Working through a minibinder for a DUF4390 domain, one mutant at a time

The target is a DUF4390 domain-containing protein from Gammaproteobacteria, and the binder is a 90-residue minibinder.

Target sequence: MQKNNNCHPGPVATLVVLAAMLCTGTLHAQDMGLEIRHASTRLNAGVWYLDARIDYRLNRETLEALQSGIPLTFELQVEVARNRRWLPDEDVALLRQYFELSWQPLAEGYLVRNKNSGYQRTHTTLYAALNDLGRITSLPLIDAAIIDESEEYDVSLRAVLDQQQLPGPLRMLTFWDDGFTLESEWYRWRLKPEKES

Starting binder, the first baseline: MKFDEELSELLLEKLKDYPNISIFILEQKKPNKLKITVMLQRERDGKKKVYIAKLELYESEGYDIEKPEEAIEKIADKLAEKLKEKIEEE

In silico complex, binder last:
């Protein structure tokens, strides 16, 4: 009867080391990031509506400010421009929307508030709050009466963290830290009805 | 607080008798005027409807179109009245 199974210390130790490395790898502080994943418009009953997905990533300093009770205000900026064949695009219209993210110590949760509607929702995790913050569904954007159907228009979207509400030390970091991005790149698409069939 | 944000808050207060509304403000800046279009979305009985009110601010009328916040109460009063008229026309 064989009573010895030499446990190969390499396989077990290798798995533990790999697990530890994966855990420690996920503990690195992340850079501040705002990114438009996709955005589109659709026309319905005389109004152009916006659908969009925005990814928000908070760095450690911003998260600490949030959890200390400092609310974060995010501004969605939508610009409408008319294309001109031999000239720069003409700025036609601008729309701004304001979303607030705050920490609620008594509820131990994150509050997402649309400042333009008074709508608010509390989430138990930061991840859920950031997902809610980044989900734009059927937002009334453009009165179709301002659009000339014979012209071509582009719509651009970006998200911006409002730095005026940040504490002074945190604002100073935004000037010196290249990884502290306050705004997304512009996401641009053509304003047109979807028509394939 | 930025003009569009403050205007939205003022309109929500002036229209508080109409529950379940959302405010969307579109600005068109021209050389001598600022055109403000407000889209008010209201949900009632499971239906959503958008009401639209427009206001043009001319420099010839004494507005500073680069600093419309200086007249924000007057602008909000005018837009709220127009929106109330639109809602009551249905």
């Amino acid at each position: 009867m064989q009573k010895n199974n030499n446990c190969h210390p390499g396989p077990v130790a290798t798995l533990v080391v790999l697990a530890a490395m994966l855990c420690t790898g996920t503990l690195h502080a992340q850079d501040m990031g705002l990114e438009i994943r996709h955005a589109s418009t659709r026309l319905n009953a005389g109004v152009w509506y916006l659908d969009a997905r925005i990814d928000y990533r908070l760095n450690r300093e911003t998260l600490e400010a949030l959890q200390s009770g400092i609310p974060l205000t995010f501004e969605l900026q939508v610009e409408v421009a008319r294309n001109r064949r031999w000239l720069p695009d003409e700025d036609v219209a601008l729309l701004r929307q304001y979303f607030e993210l705050s920490w609620q110590p008594l509820a131990e949760g994150y509050l997402v508030r649309n400042k333009n509607s008074g709508y608010q929702r509390t989430h138990t995790t930061l991840y859920a709050a950031l997902n809610d913050l980044g989900r734009i569904t059927s937002l009334p954007l453009i009165d179709a009466a301002i659009i000339d159907e014979s012209e071509e228009y582009d719509v651009s979207l970006r998200a911006v963290l409002d730095q005026q509400q940040l504490p002074g030390p945190l604002r100073m970091l935004t000037f010196w830290d290249d990884g502290f991005t306050l705004e997304s790149e512009w996401y641009r698409w053509r304003l047109k009805p979807e028509k394939e069939s | 607080m930025k003009f569009d944000e403050e205007l939205s808050e003022l309109l929500l207060e002036k229209l508080k008798d109409y529950p379940n509304i959302s405010i969307f403000i579109l600005e068109q800046k021209k050389p001598n005027k600022l055109k403000i279009t407000v889209m008010l979305q209201r949900e009632r009985d499971g239906k959503k409807k958008v009401y639209i009110a427009k206001l043009e601010l001319y420099e010839s009328e004494g507005y500073d179109i680069e600093k419309p916040e200086e007249a924000i109460e007057k602008i909000a009063d005018k837009l709220a009245e127009k929106l109330k008229e639109k809602i009551e026309e249905e």

Every structure and outcome below is computed, not measured: the verdicts reflect how good an interface is predicted to be, and no experiment stands behind them.

Suppose two neighbors on the binder's strand 1 change together, I23L and F24W. Does the larger aromatic help? The double mutant is strongly disfavored by the calculation, and the baseline stays. Before the swaps, F24 lies against the target's Q97, L139 and P140, while the backbone of I23 hydrogen-bonds with Q97 and N116. Afterwards the model finds no placement it trusts, so there are no new contacts to read. The extra bulk of tryptophan may be hard to fit here, but the two swaps are not separated.

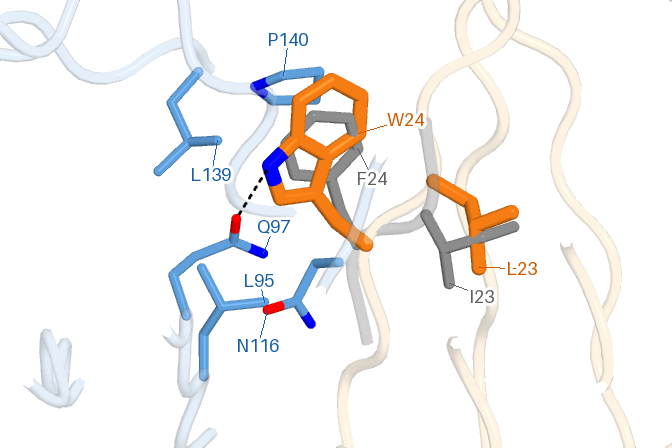
Close-up of F24W and I23L, with the old side chains gray, the new ones orange, and the target's L95, Q97, N116, L139 and P140 blue. In every panel, a dashed line is a polar contact in that particular model; the text follows the consensus of the predictions, so the two can differ.

What if F24 alone becomes a long, charged residue, F24K? This mutant is far less likely to bind, by the model, so F24 remains. The phenylalanine had been resting on Q97, L139 and P140 of the target, and with lysine the complex has no reliable predicted arrangement. Only one residue differs, so the loss belongs to this swap. A likely reason is that a positive charge is poorly matched to the greasy surface of L139 and P140.

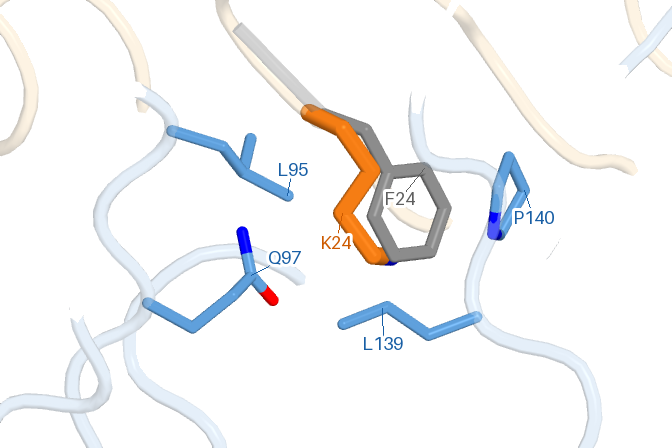
Close-up of F24K beside the target's L95, Q97, L139 and P140.

Next, take E9D on helix 1 together with M39S on strand 2. Can the binder spare a methionine? The predicted effect is strongly negative, and the pair is dropped. In the baseline, E9 only grazes the target's K115, whereas M39 covers P140, L141 and I142. The mutant's placement is too uncertain to show what replaces those contacts. Losing a large greasy side chain over a greasy patch is the more plausible cause, though E9D was never tried by itself.

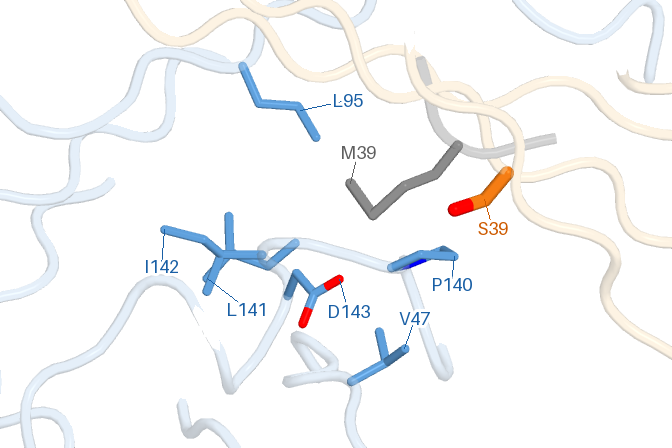
Close-up of M39S beside the target's V47, L95, P140, L141, I142 and D143.

Now K2H, in the loop before helix 1, comes with S22G at the start of strand 1. Is a salt bridge worth more than a ring? This mutant is predicted to bind more tightly than the baseline and becomes the new one. K2 had paired with the target's E75 and leaned on Y98; H2 gives up the salt bridge but keeps Y98. At position 22, both serine and glycine just brush N116 and S117. E5 also loses its packing against K115. Histidine's aromatic ring may suit the tyrosine, but which swap brings the gain is unknown.

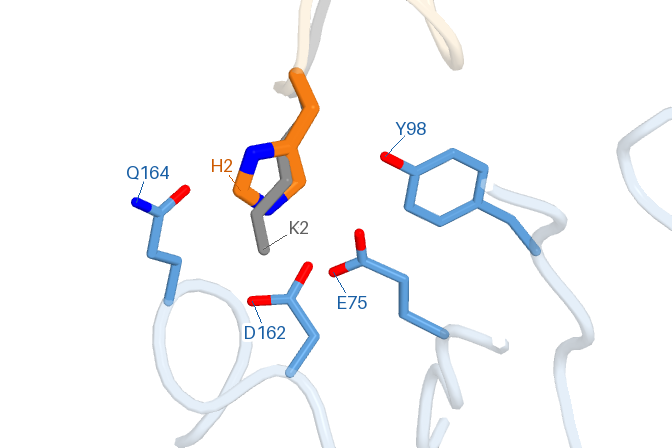
Close-up of K2H beside the target's E75, Y98, D162 and Q164.

From here the baseline carries H2 and G22. What does a greasy residue do in place of a charged one on strand 1, in E27L? By the calculation, practically nothing changes, and E27 is retained. The backbone at position 27 pairs with the backbone of the target's L94 before and after. Elsewhere, D4 gains packing against R96 and a hydrogen bond to Y98, with no visible benefit to the verdict. Since the lasting contact is made by the backbone, the side chain probably matters little here.

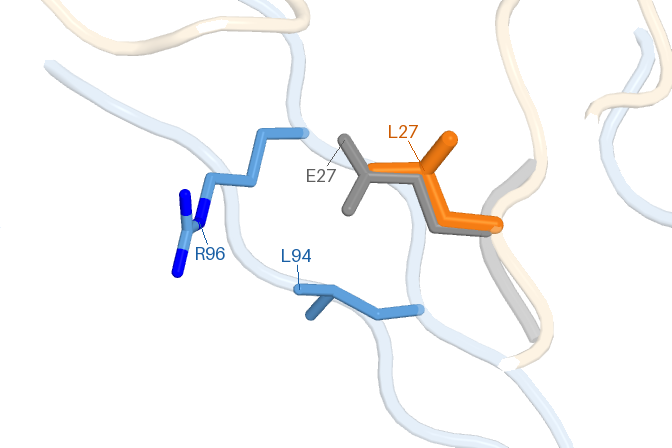
Close-up of E27L beside the target's L94 and R96.

Would reversing a charge on helix 1, in E6R, be felt by the target? The model scarcely distinguishes this mutant from the baseline, which is kept. Neither E6 nor R6 has a lasting contact with the target. With no partner nearby, even a full reversal of charge has little to act on.

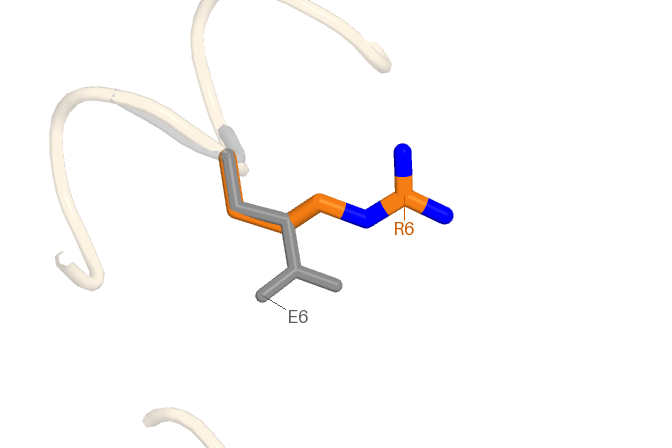
Close-up of E6R, where no target residue is close enough to be drawn.

Two more strand 1 residues change at once: L26T and Q28E. Could added polarity improve the fit? The calculation disfavors this mutant heavily, and neither swap is carried on. On paper it gains contacts: T26 still sits on the target's A93 and adds a hydrogen bond to the backbone of L141, while K30 forms a salt bridge with E90. On the other side, E28 keeps A93 but loses I146, which Q28 had touched. Putting a negative charge beside such greasy residues may be costly, but the pair cannot be split.

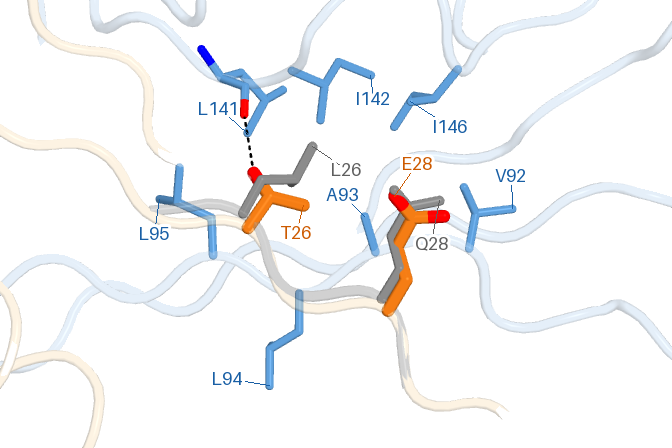
Close-up of L26T and Q28E beside the target's V92, A93, L94, L95, L141, I142 and I146.

How much does it matter which branched, greasy residue occupies position 23, as in I23V? Very little: the mutant is about as likely to bind as the baseline, by the model, and I23 stays. The backbone hydrogen bonds with the target's Q97 and N116 are present in both versions. Valine is only slightly smaller and just as greasy, so a near tie is unsurprising.

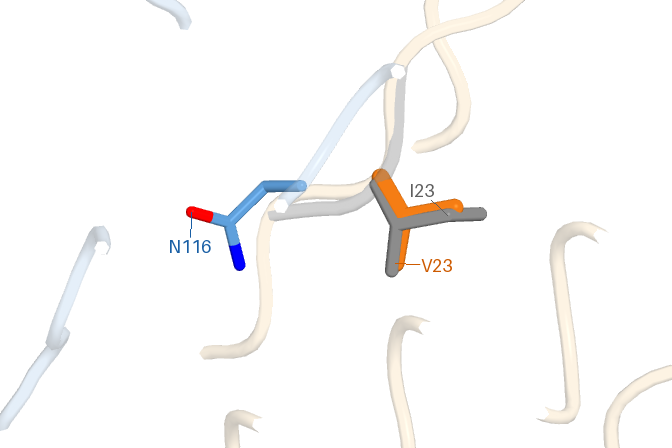
Close-up of I23V beside the target's N116.

E5D on helix 1 keeps the charge but shortens the side chain, and I21T on strand 1 arrives with it. Is that a gentle change? Not in the prediction: this mutant is expected to bind far more weakly, so both swaps are discarded. Yet D5 still packs on the target's Y98 and pairs with K115, just as E5 does, and it no longer crowds the like-charged D162. T21 brushes S117 as I21 did, and E27 even gains a salt bridge with R96. The listed contacts do not explain the drop.

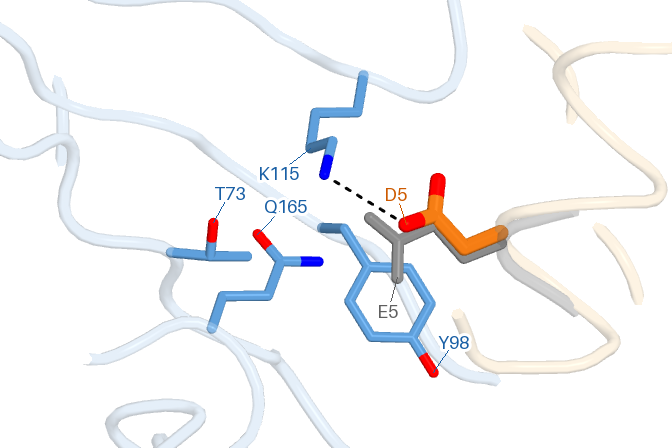
Close-up of E5D beside the target's T73, Y98, K115 and Q165.

Position 24 returns with a polar residue, F24N, joined by H2S in the loop. Do more hydrogen bonds mean a better binder? The verdict is strongly unfavorable, and the baseline holds. N24 bonds to the target's Q97 and to the backbone of P140, and still packs on P140, but leaves L139. S2 trades the ring's packing on Y98 for a hydrogen bond, and L26 picks up I142. Counting new bonds would mislead here. Losing two aromatic side chains may contribute, though neither swap can be blamed alone.

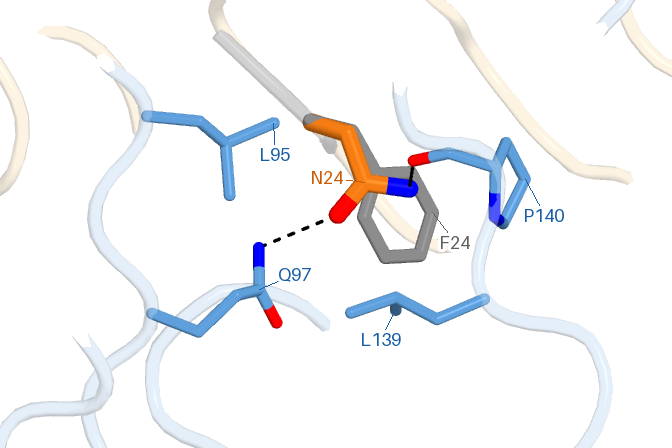
Close-up of F24N beside the target's L95, Q97, L139 and P140.

What if I21, at the start of strand 1, becomes long and charged, as I21R? This mutant is predicted to bind more weakly, a plain loss but not a collapse, and I21 is kept. I21 merely skims the target's S117, while R21 stretches out to pack on Y119, and E5 regains its packing on K115. So contacts are added while the prediction worsens. The cost of placing a charge where a greasy residue had been may outweigh them.

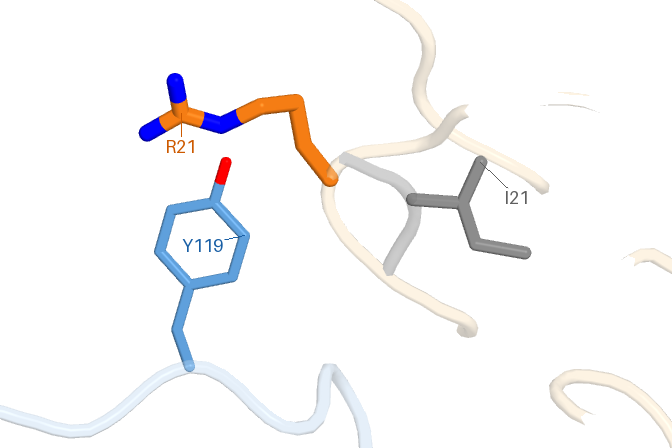
Close-up of I21R beside the target's Y119.

Position 22 now holds glycine. Does giving it a side chain that can hydrogen-bond, G22N, anchor the strand better? The predicted effect is negative, and large; G22 remains. N22 does bond to and pack on the target's S117, which glycine only skirts. L12 also reaches N116, and L26 touches L95 and I142. Despite all this, the verdict falls, and this single swap is responsible. One possible reading is that there is little room for a side chain of asparagine's size.

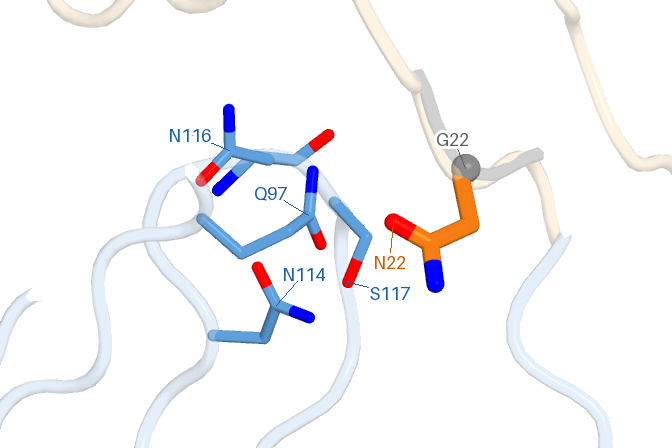
Close-up of G22N beside the target's Q97, N114, N116 and S117.

Position 24 comes up once more, this time with a small polar residue and nothing else altered: F24S. Is shrinking the side chain a sacrifice? The calculation favors this mutant over the baseline, so S24 is carried forward. The serine leaves the target's Q97 and L139 but still packs on P140 and hydrogen-bonds to its backbone, while L12 gains N116. N24 made that same backbone bond, so the bond alone cannot be the whole story; serine's smaller size may help it fit.

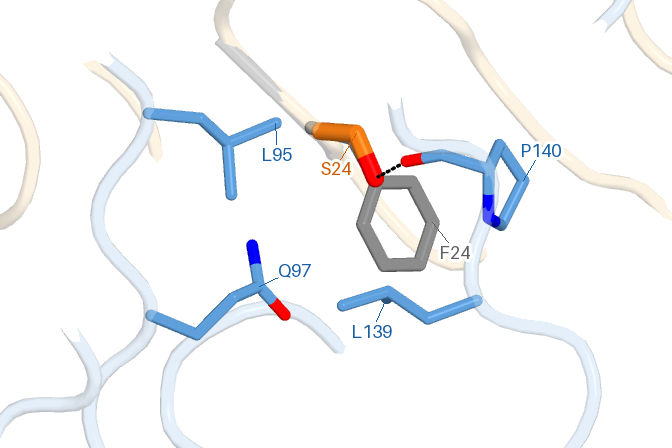
Close-up of F24S beside the target's L95, Q97, L139 and P140.

With S24 in place, consider K54Y on strand 3, which removes a charge. How much is the salt bridge worth? Next to nothing in this prediction: the mutant and the baseline come out about level, and K54 stays. K54 pairs with the target's D143, whereas Y54 finds no lasting partner. A salt bridge at a water-exposed surface often adds little, which may be the case here.

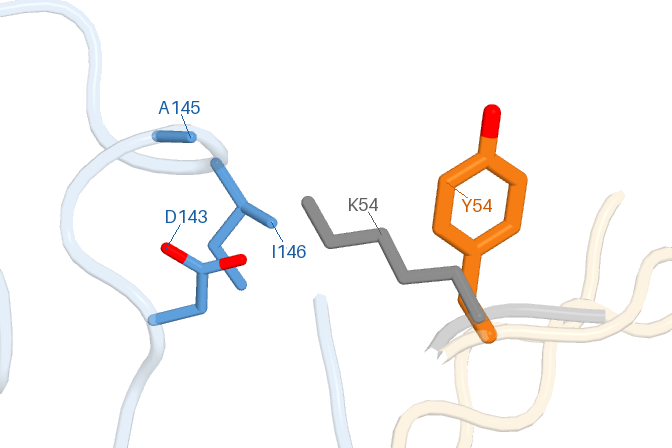
Close-up of K54Y beside the target's D143, A145 and I146.

Does the same hold on helix 1, where D4Y swaps an acid for an aromatic? Again the model sees no real difference, and D4 is retained. D4 forms a salt bridge with the target's R96; Y4 only skims R96 and Y98. The lost charge pairing seems to matter little, or else the tyrosine's light touch makes up for it.

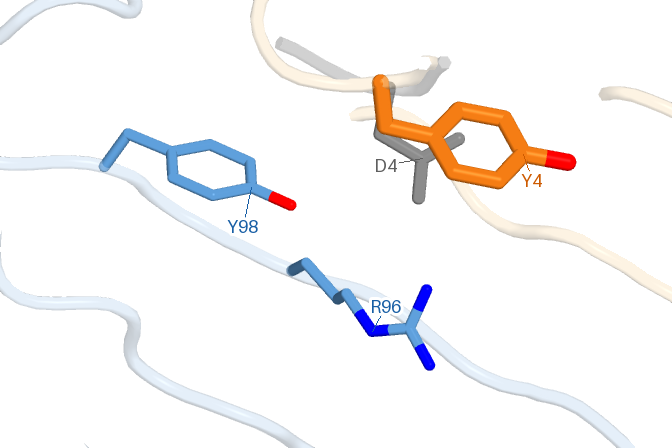
Close-up of D4Y beside the target's R96 and Y98.

Finally, S24Q lengthens the polar side chain on strand 1 while V50E puts a charge on strand 3. Can the interface absorb both? This mutant is far less likely to bind, by the model, and the baseline stands. S24 had been bonded to the backbone of the target's P140, and V50 had been packed on V47, Y49 and P140. No dependable placement emerges for the mutant. A charge in place of V50's greasy contact is a plausible cause, but glutamine may share the blame.

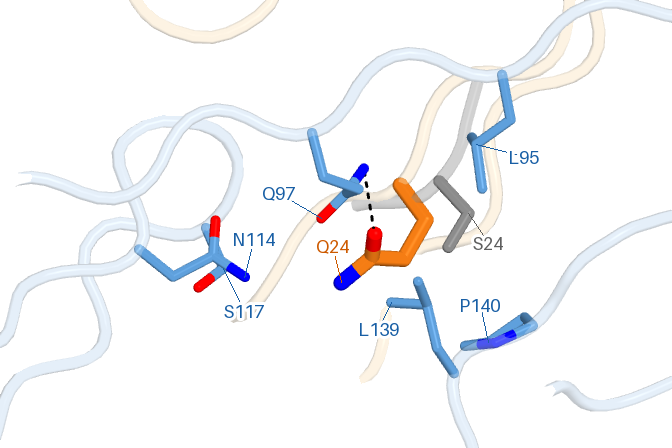
Close-up of S24Q beside the target's L95, Q97, N114, S117, L139 and P140.

The best design overall is therefore the start with K2H, S22G and F24S, and it is predicted to bind far more tightly than the start did.

Final binder: MHFDEELSELLLEKLKDYPNIGISILEQKKPNKLKITVMLQRERDGKKKVYIAKLELYESEGYDIEKPEEAIEKIADKLAEKLKEKIEEE

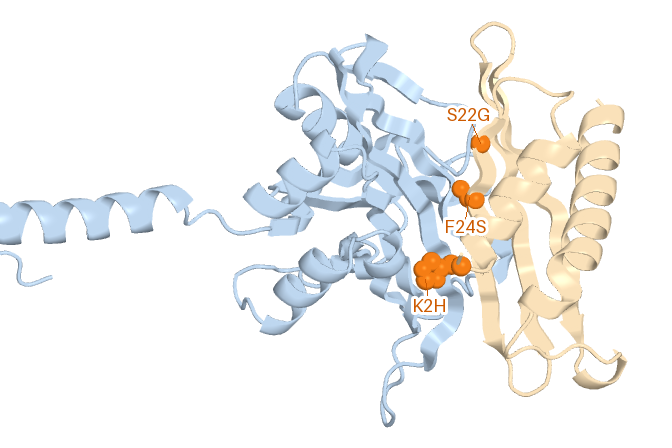
The whole final complex, with the target pale blue, the binder pale orange, and the side chains that differ from the start shown as orange spheres.

What do the predictions favor against this target? Strand 1 of the binder carries much of the interface, and its backbone pairs with the target's L94, Q97 and N116. Position 23 accepts isoleucine or valine, and position 27 accepts glutamate or leucine. Position 24 does best with small, polar serine; phenylalanine is tolerated, lysine is clearly disfavored, and tryptophan, asparagine and glutamine failed only in company. Position 22 wants to stay small, as glycine or serine, and not asparagine. Position 21 prefers isoleucine to arginine.

Around the target's V47, A93 and P140 to I142, greasy side chains such as L26, M39 and V50 look worth keeping, although each was tested only alongside another swap. In the loop, H2 against Y98 belongs to the best design, but its own share is unproven. The salt bridges from D4 to R96 and from K54 to D143 can each be lost at little predicted cost. Above all, avoid judging a swap by its new contacts alone: G22N and I21R both gained some and still fared worse.